Student: The target is a GIY-YIG domain-containing protein: MFIVYAIYNQKHGKMYIGQTSNLEERLRLHQEHVFQGYTSQFDGEWILIYSERALTRRSAIEREKQLKSYRGREFVKTHIPR

The starting design is an 88-residue minibinder: SRKREFARSIREAAEELFERASPGLGEEEVFEKVSNLATEIQLRSDVDVSVFVEDGELGMEIFSREAENLEFLSEEEIRELARRILAQ

Backbone model:
Amino acid sequence: MFIVYAIYNQKHGKMYIGQTSNLEERLRLHQEHVFQGYTSQFDGEWILIYSERALTRRSAIEREKQLKSYRGREFVKTHIPR
Amino acid sequence: SRKREFARSIREAAEELFERASPGLGEEEVFEKVSNLATEIQLRSDVDVSVFVEDGELGMEIFSREAENLEFLSEEEIRELARRILAQ
């Protein structure tokens, strides 16, 4: 139902973690820089490096926060391509 | 519009929380507080709010659905959430 995901901008070395009920649409929005937000500040390609399912919106939100912690970010960084 | 006013209220509350928490706390601790605000807003509304703290700066992403029946929070409710989190 929900996806918790991480995208990476290789040009700037930036990572973004979020959650959504429609990953394909969400990735398009990040890539097209339609929003004025964090990811729109950095040009270049945002690639998907990690994703996992969550059964409910609440668990997706809680998992996103967990992955944004220090230990969570270290785990996600192991998925950055070389 | 109602969506824009809501988004503005979120940004203002998150920025105020970030500024008020930054003195005397490490970057990870400040991130935890702004992240908790984003979580509470998401659990009580129909928007997705993502925050990051990096190199001493707050980054933010807000997404809302294109729908007419979105659930919003008042500015007062958002500020109360931020105030409670700051006190923790």
């Amino acid at each position: 139902m929900f996806i918790v995901y991480a995208i990476y901008n290789q040009k700037h070395g930036k990572m973004y973690i979020g959650q959504t009920s429609n990953l394909e649409e969400r990735l398009r929005l990040h890539q097209e820089h339609v929003f004025q937000g964090y990811t729109s500040q950095f040009d270049g390609e945002w690639i998907l490096i990690y994703s996992e399912r969550a059964l409910t919106r609440r668990s997706a939100i809680e998992r996103e926060k967990q992955l944004k912690s220090y230990r969570g970010r270290e785990f996600v960084k192991t998925h950055i391509p070389r | 519009s109602r969506k824009r006013e809501f988004a503005r209220s979120i940004r203002e509350a998150a920025e105020e929380l970030f500024e008020r928490a930054s003195p005397g706390l490490g970057e990870e601790e400040v991130f935890e507080k702004v992240s908790n605000l984003a979580t509470e807003i998401q659990l009580r509304s129909d928007v997705d709010v993502s925050v990051f703290v990096e190199d001493g700066e707050l980054g933010m992403e807000i997404f809302s659905r294109e729908a007419e029946n979105l659930e919003f929070l008042s500015e007062e409710e958002i500020r109360e959430l931020a105030r409670r989190i700051l006190a923790q």

How does it sit on the target?

Tutor: The structures and binding effects here are all computed, and only experiments could confirm them. The binder's second helix lies along target R57, I61, K65 and K68. Its first strand meets target Y16 and I17, and its second reaches target R26, F35 and Y38.

Student: Should I expect the binder mutations V51R and F52P to boost binding?

Tutor: No, expect a steep decline. In the parent sequence, our best design so far, V51 makes a backbone hydrogen bond to target K68, and F52 rests against target Y16, I17 and K68. The variant cannot be placed reliably. Proline may distort the first strand, though arginine could share the blame.

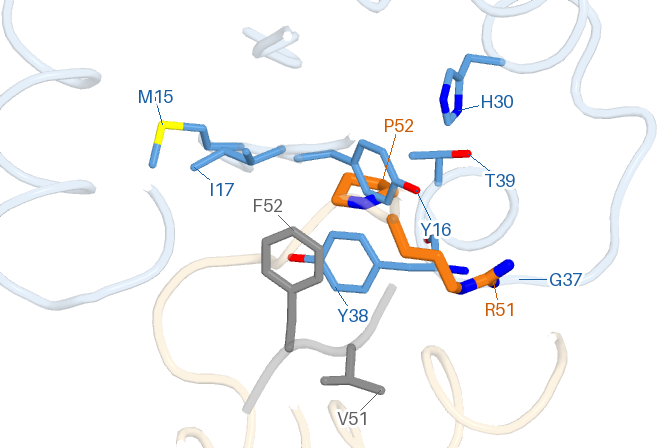
F52P and V51R are laid onto the parent's pose near target Y16, I17 and Y38, with old side chains gray, new ones orange and target residues blue. Only one of the repeated predictions is pictured each time, with dashes for its possible hydrogen bonds; the text counts only contacts that most of the models share.

Student: Does combining Q42D, F52L, M60Q and F63Y help or hurt?

Tutor: It hurts predicted binding badly. In the parent, Q42 hydrogen-bonds to target Q19, F52 covers target Y16, M60 pairs backbones with target Y38, and F63 nestles among target R26, L29, H30 and F35. The variant has no dependable binding position, so the contacts cannot identify a culprit.

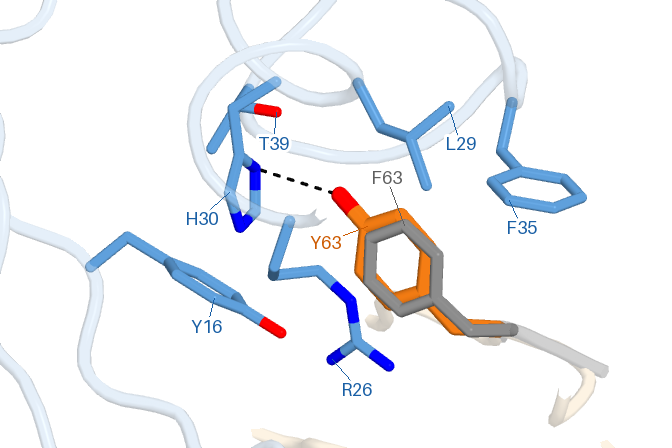
F63Y is shown with target R26, L29, H30 and F35.

Student: Do S35N and S45P reduce binding to the target?

Tutor: Yes, predicted binding drops sharply. Both sit in the second helix, where S35 grazes target K65 and S45 makes a backbone hydrogen bond to target R57. Proline could disturb the helix, but no trustworthy complex emerges to confirm that.

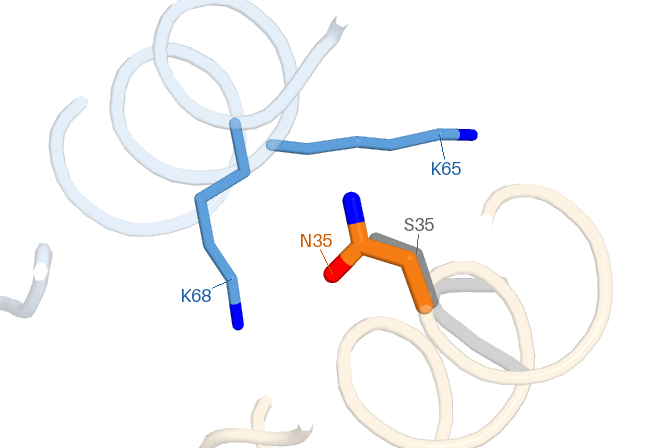
S35N is shown beside target K65 and K68.

Student: Should I expect a boost from Q42A with F52A?

Tutor: No, expect a decline. A42 keeps its contacts with target R57 and I61 but cannot hydrogen-bond to target Q19. A52 touches target Y38 in place of Y16, I17 and K68. Either truncation could be responsible.

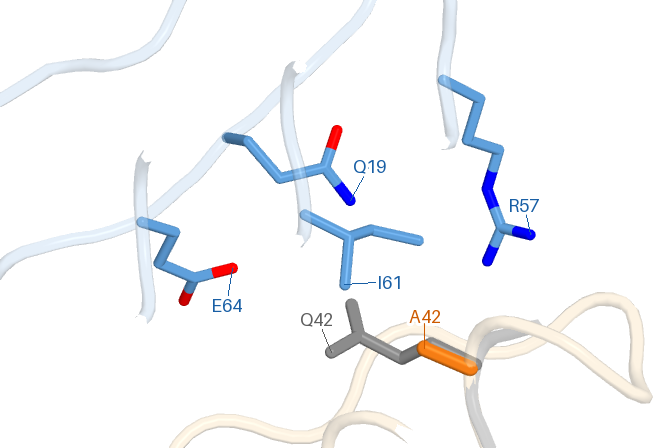
Q42A is shown with target Q19, R57, I61 and E64.

Student: Does D46G with F52E help or hurt?

Tutor: It helps predicted binding, and this variant becomes the parent sequence. Loop residue D46 only brushes target R57, whereas G46 makes a backbone hydrogen bond to it, perhaps because glycine lets the loop turn more freely. E52 gives up packing against target Y16 and I17 but forms salt bridges with target K68 and R73. Meanwhile, binder E28 loses its own bridge to target R73, and binder E32 gains one to target K65. Neither mutation can take sole credit.

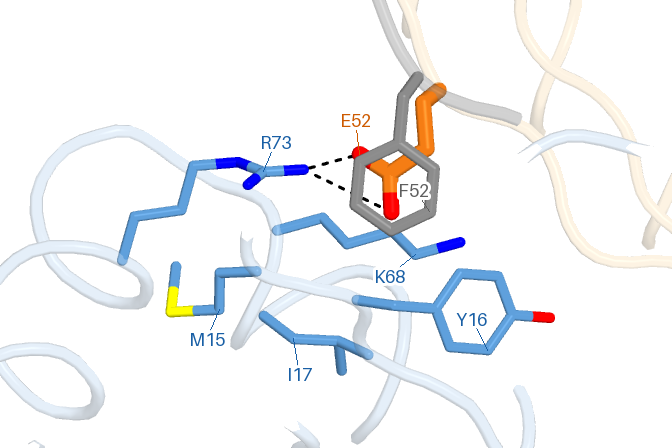
F52E is shown with target Y16, I17, K68 and R73.

Student: Do E32A, S35A, E52I and F63D together reduce binding?

Tutor: No, they are predicted to increase it, and all four enter the parent sequence. A32 drops the bridge to target K65, while A35 still lies against that lysine. I52 exchanges its predecessor's salt bridges for packing against target Y38, and binder E28 regains target R73. On the second strand, D63 keeps contact with target F35 and offers target R26 a complementary charge, which phenylalanine cannot. The gain belongs to the whole set.

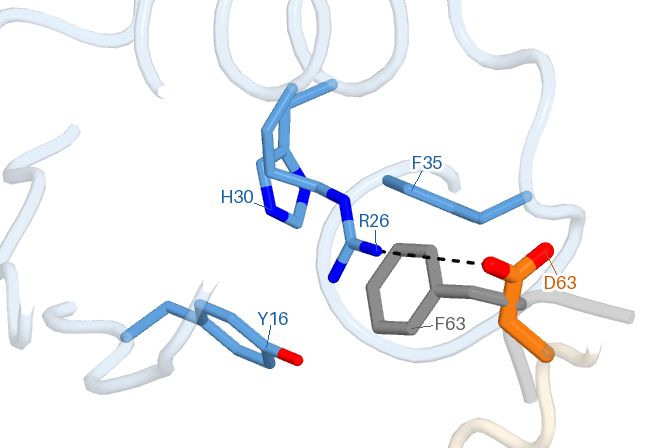
F63D is shown with target Y16, R26, H30 and F35.

Student: Should I expect Q42A, G46D, I52F and R65L to boost binding?

Tutor: No, a decline is predicted. A42 retains its contacts, F52 reaches target M15 and Y16 as well as Y38, and loop residue L65 meets target R57. However, D46 lacks glycine's backbone bond to target R57, and binder D48 loses its bridge to target R26. Those polar losses may outweigh the added packing.

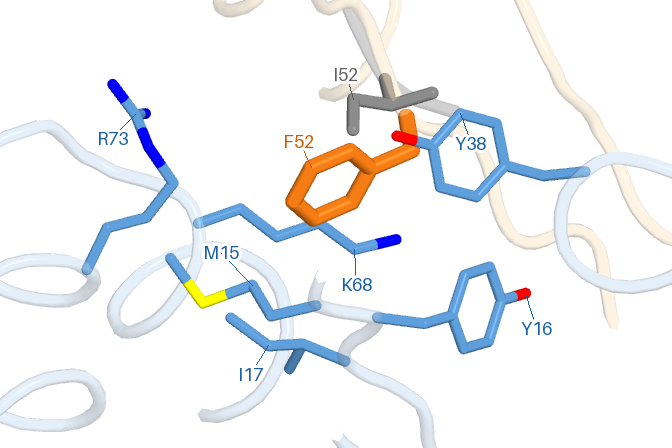
I52F is shown with target M15, Y16 and Y38.

Student: Does E28V with Q42L help or hurt?

Tutor: It hurts greatly in the predictions. In the parent, E28 bonds to target R73 and the backbone of target Y70, while Q42 lies against target I61. Both helix positions turn hydrophobic, and the variant finds no convincing placement. Losing polar side chains is a plausible cause.

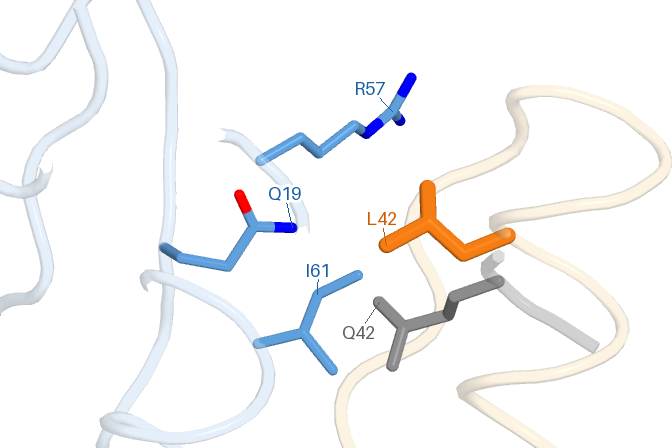
Q42L is shown with target Q19, R57 and I61.

Student: Does E54W reduce binding to the target?

Tutor: Yes, it reduces predicted binding. On the first strand, E54 forms a salt bridge with target K14 and a hydrogen bond with target Y38. Tryptophan instead touches target M15, I17 and R73 and bonds to the backbone of target K68. These new contacts apparently fail to replace the well-matched polar ones.

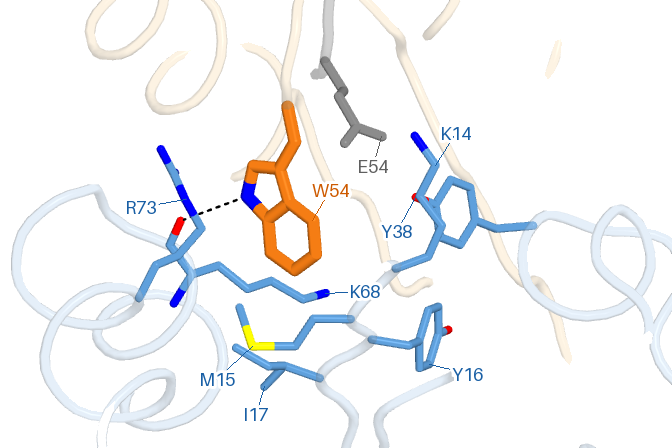
E54W is shown with target K14, M15, I17, Y38, K68 and R73.

Student: Should I expect a boost from E5A, T39E, Q42A and R65L?

Tutor: No, expect a large decline. Binder A5 and L65 make no lasting target contact, and A42 loses packing against target I61. Binder E39 gains a bridge to target K65 but sits near target E62, where like charges may repel. Binder E28 and E54 also lose their salt bridges, so several causes are possible.

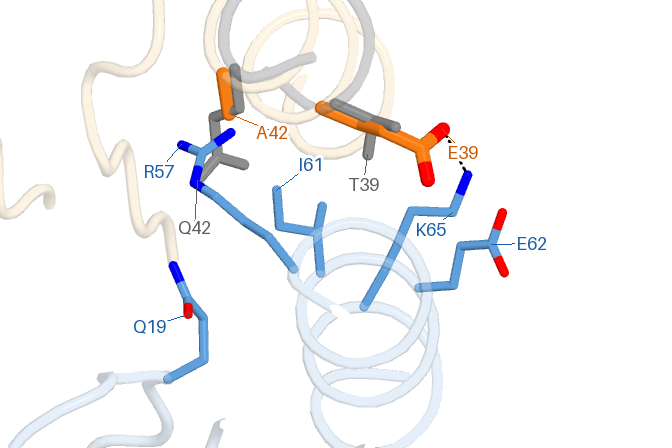
T39E and Q42A are shown with target R57, I61, E62 and K65.

Student: Does D63A alone help or hurt?

Tutor: It hurts modelled binding. Alanine still touches target F35 but cannot form the salt bridge with target R26. Although other contacts shift too, this single mutation suggests that the negative charge is useful here.

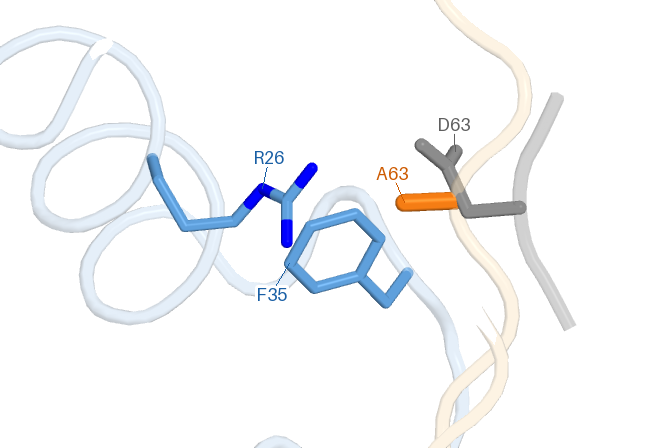
D63A is shown beside target R26 and F35.

Student: Does L43W reduce binding?

Tutor: Yes, a reduction is predicted. From the second helix, L43 leans on target R58 and I61. Tryptophan keeps both and adds target E62, so the contacts alone don't explain the decline.

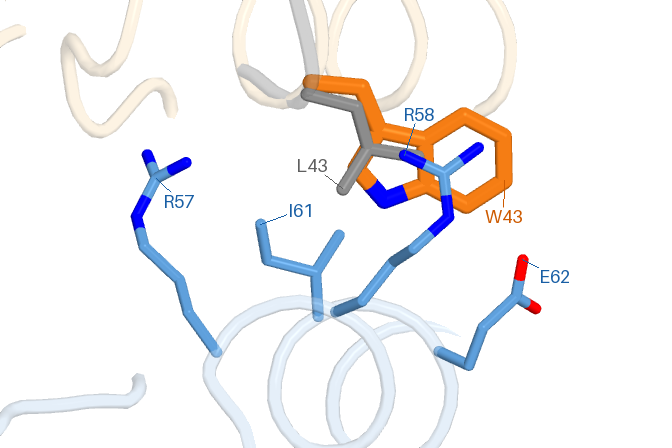
L43W is shown with target R58, I61 and E62.

Student: Should I expect E28F to boost binding?

Tutor: No, expect a severe drop. Phenylalanine still rests against target S69 and Y70, but the salt bridge to target R73 and the hydrogen bond to the backbone of target Y70 disappear. Packing seems a poor substitute for the carboxylate.

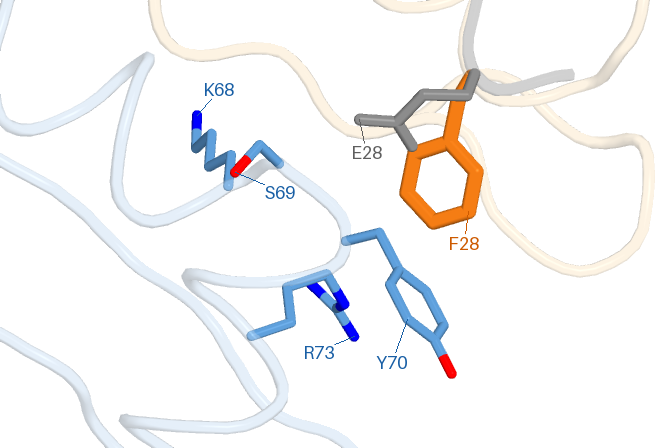
E28F is shown with target S69, Y70 and R73.

Student: Does E61D help or hurt?

Tutor: It helps predicted binding, so D61 joins the parent sequence. This second-strand residue keeps its charge, its hydrogen bonds to target Y16 and the backbone of target Y38, and its packing there. It lets go of target F35 and T39. The shorter, less flexible side chain may fit more easily, but the contacts themselves show no clear reason for the gain.

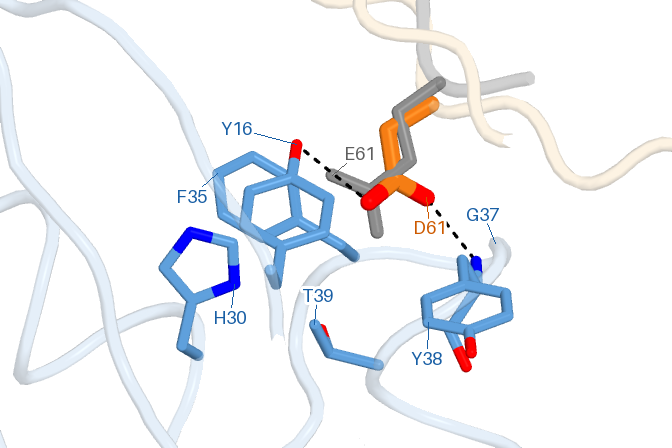
E61D is shown with target Y16, G37, Y38 and T39.

Student: Does F31Q reduce binding to the target?

Tutor: Yes, predicted binding falls a long way. The ring of F31, on the second helix, lies against target K68 and R73, while glutamine hardly reaches either. Their long side chains probably offer a good surface for a flat aromatic ring, despite their charged tips.

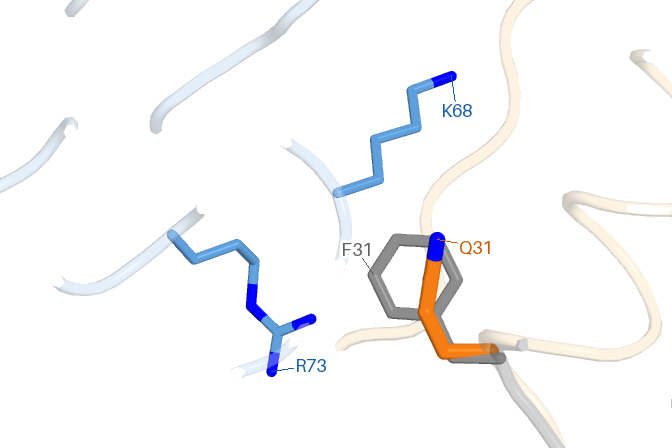
F31Q is shown beside target K68 and R73.

Student: Should I expect L43S to boost binding?

Tutor: No, expect a major loss. Small, polar serine replaces the leucine that covers target R58 and I61, and the binder's placement becomes uncertain. Taken with L43W, this suggests a site suited to a medium-sized hydrophobic side chain.

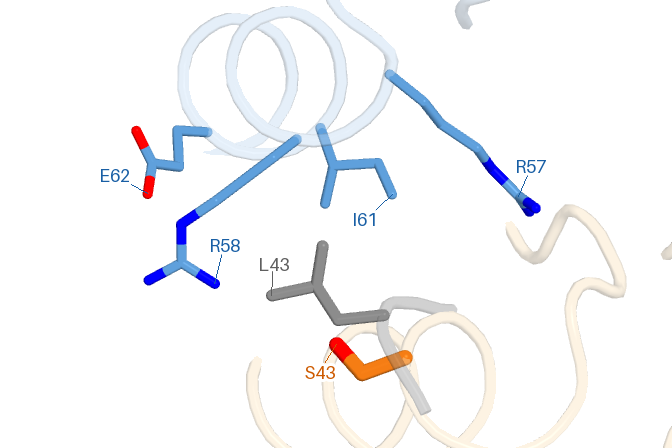
L43S is shown with target R57, R58, I61 and E62.

Student: Does combining A35S, G46D, I52F and D61E help or hurt?

Tutor: It hurts predicted binding. All four restore starting residues. S35 only skims target K68, F52 spreads across more of the target, and E61 regains hydrogen bonds to target T39. However, D46 loses the backbone bond to target R57, and binder E66 loses target T20 and S21. Those losses may matter more, though the mutations' effects cannot be separated.

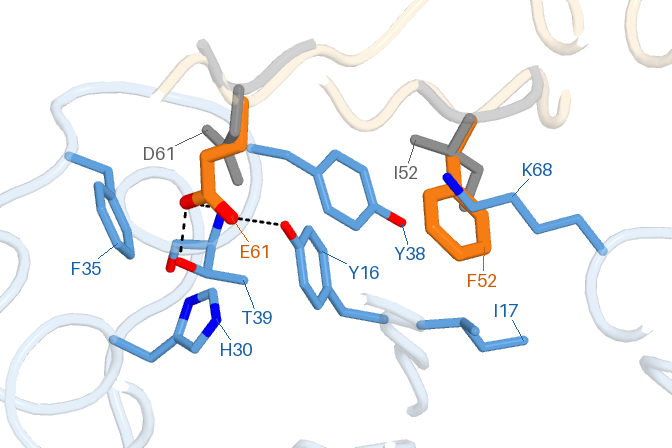
D61E and I52F are shown with target Y16, I17, H30, Y38 and T39.

Student: Which design comes out best overall?

Tutor: The one carrying E32A, S35A, D46G, F52I, E61D and F63D, which is predicted to be far better than the start and has a confidently modelled interface: SRKREFARSIREAAEELFERASPGLGEEEVFAKVANLATEIQLRSGVDVSVIVEDGELGMDIDSREAENLEFLSEEEIRELARRILAQ

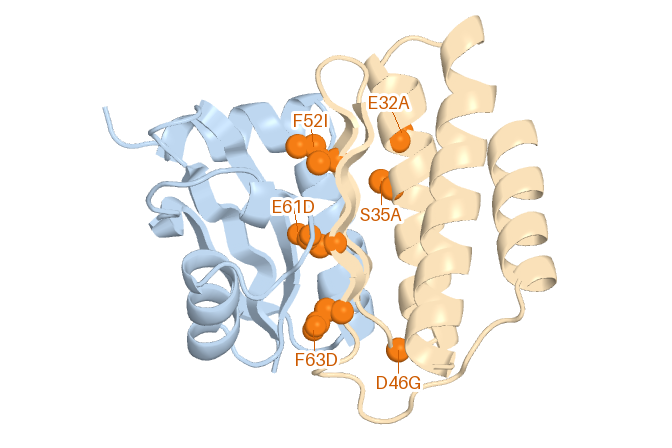
The whole final complex is shown with the target pale blue, the binder pale orange and side chains that differ from the start as orange spheres.

Student: So what does this target want from a binder?

Tutor: The predictions favor acidic side chains facing its basic ones: E28 for target R73, E54 for target K14, and D63 for target R26. They also favor aromatic F31 against target K68 and R73, medium-sized hydrophobic L43 against target R58 and I61, and the short acid D61 beside target Y16 and Y38. Single mutations support each of these.

Binder Q42, G46 and I52 also look suitable, but they change only alongside other residues. Binder D48 and S50 supply central polar contacts, although no variant tests them.

The predictions argue against replacing the acids at binder positions 28, 54 and 63 with nonpolar residues, making 31 or 43 polar, or enlarging 43 to tryptophan. More tentatively, they discourage proline in the interface helix or first strand, and an acid near target E62.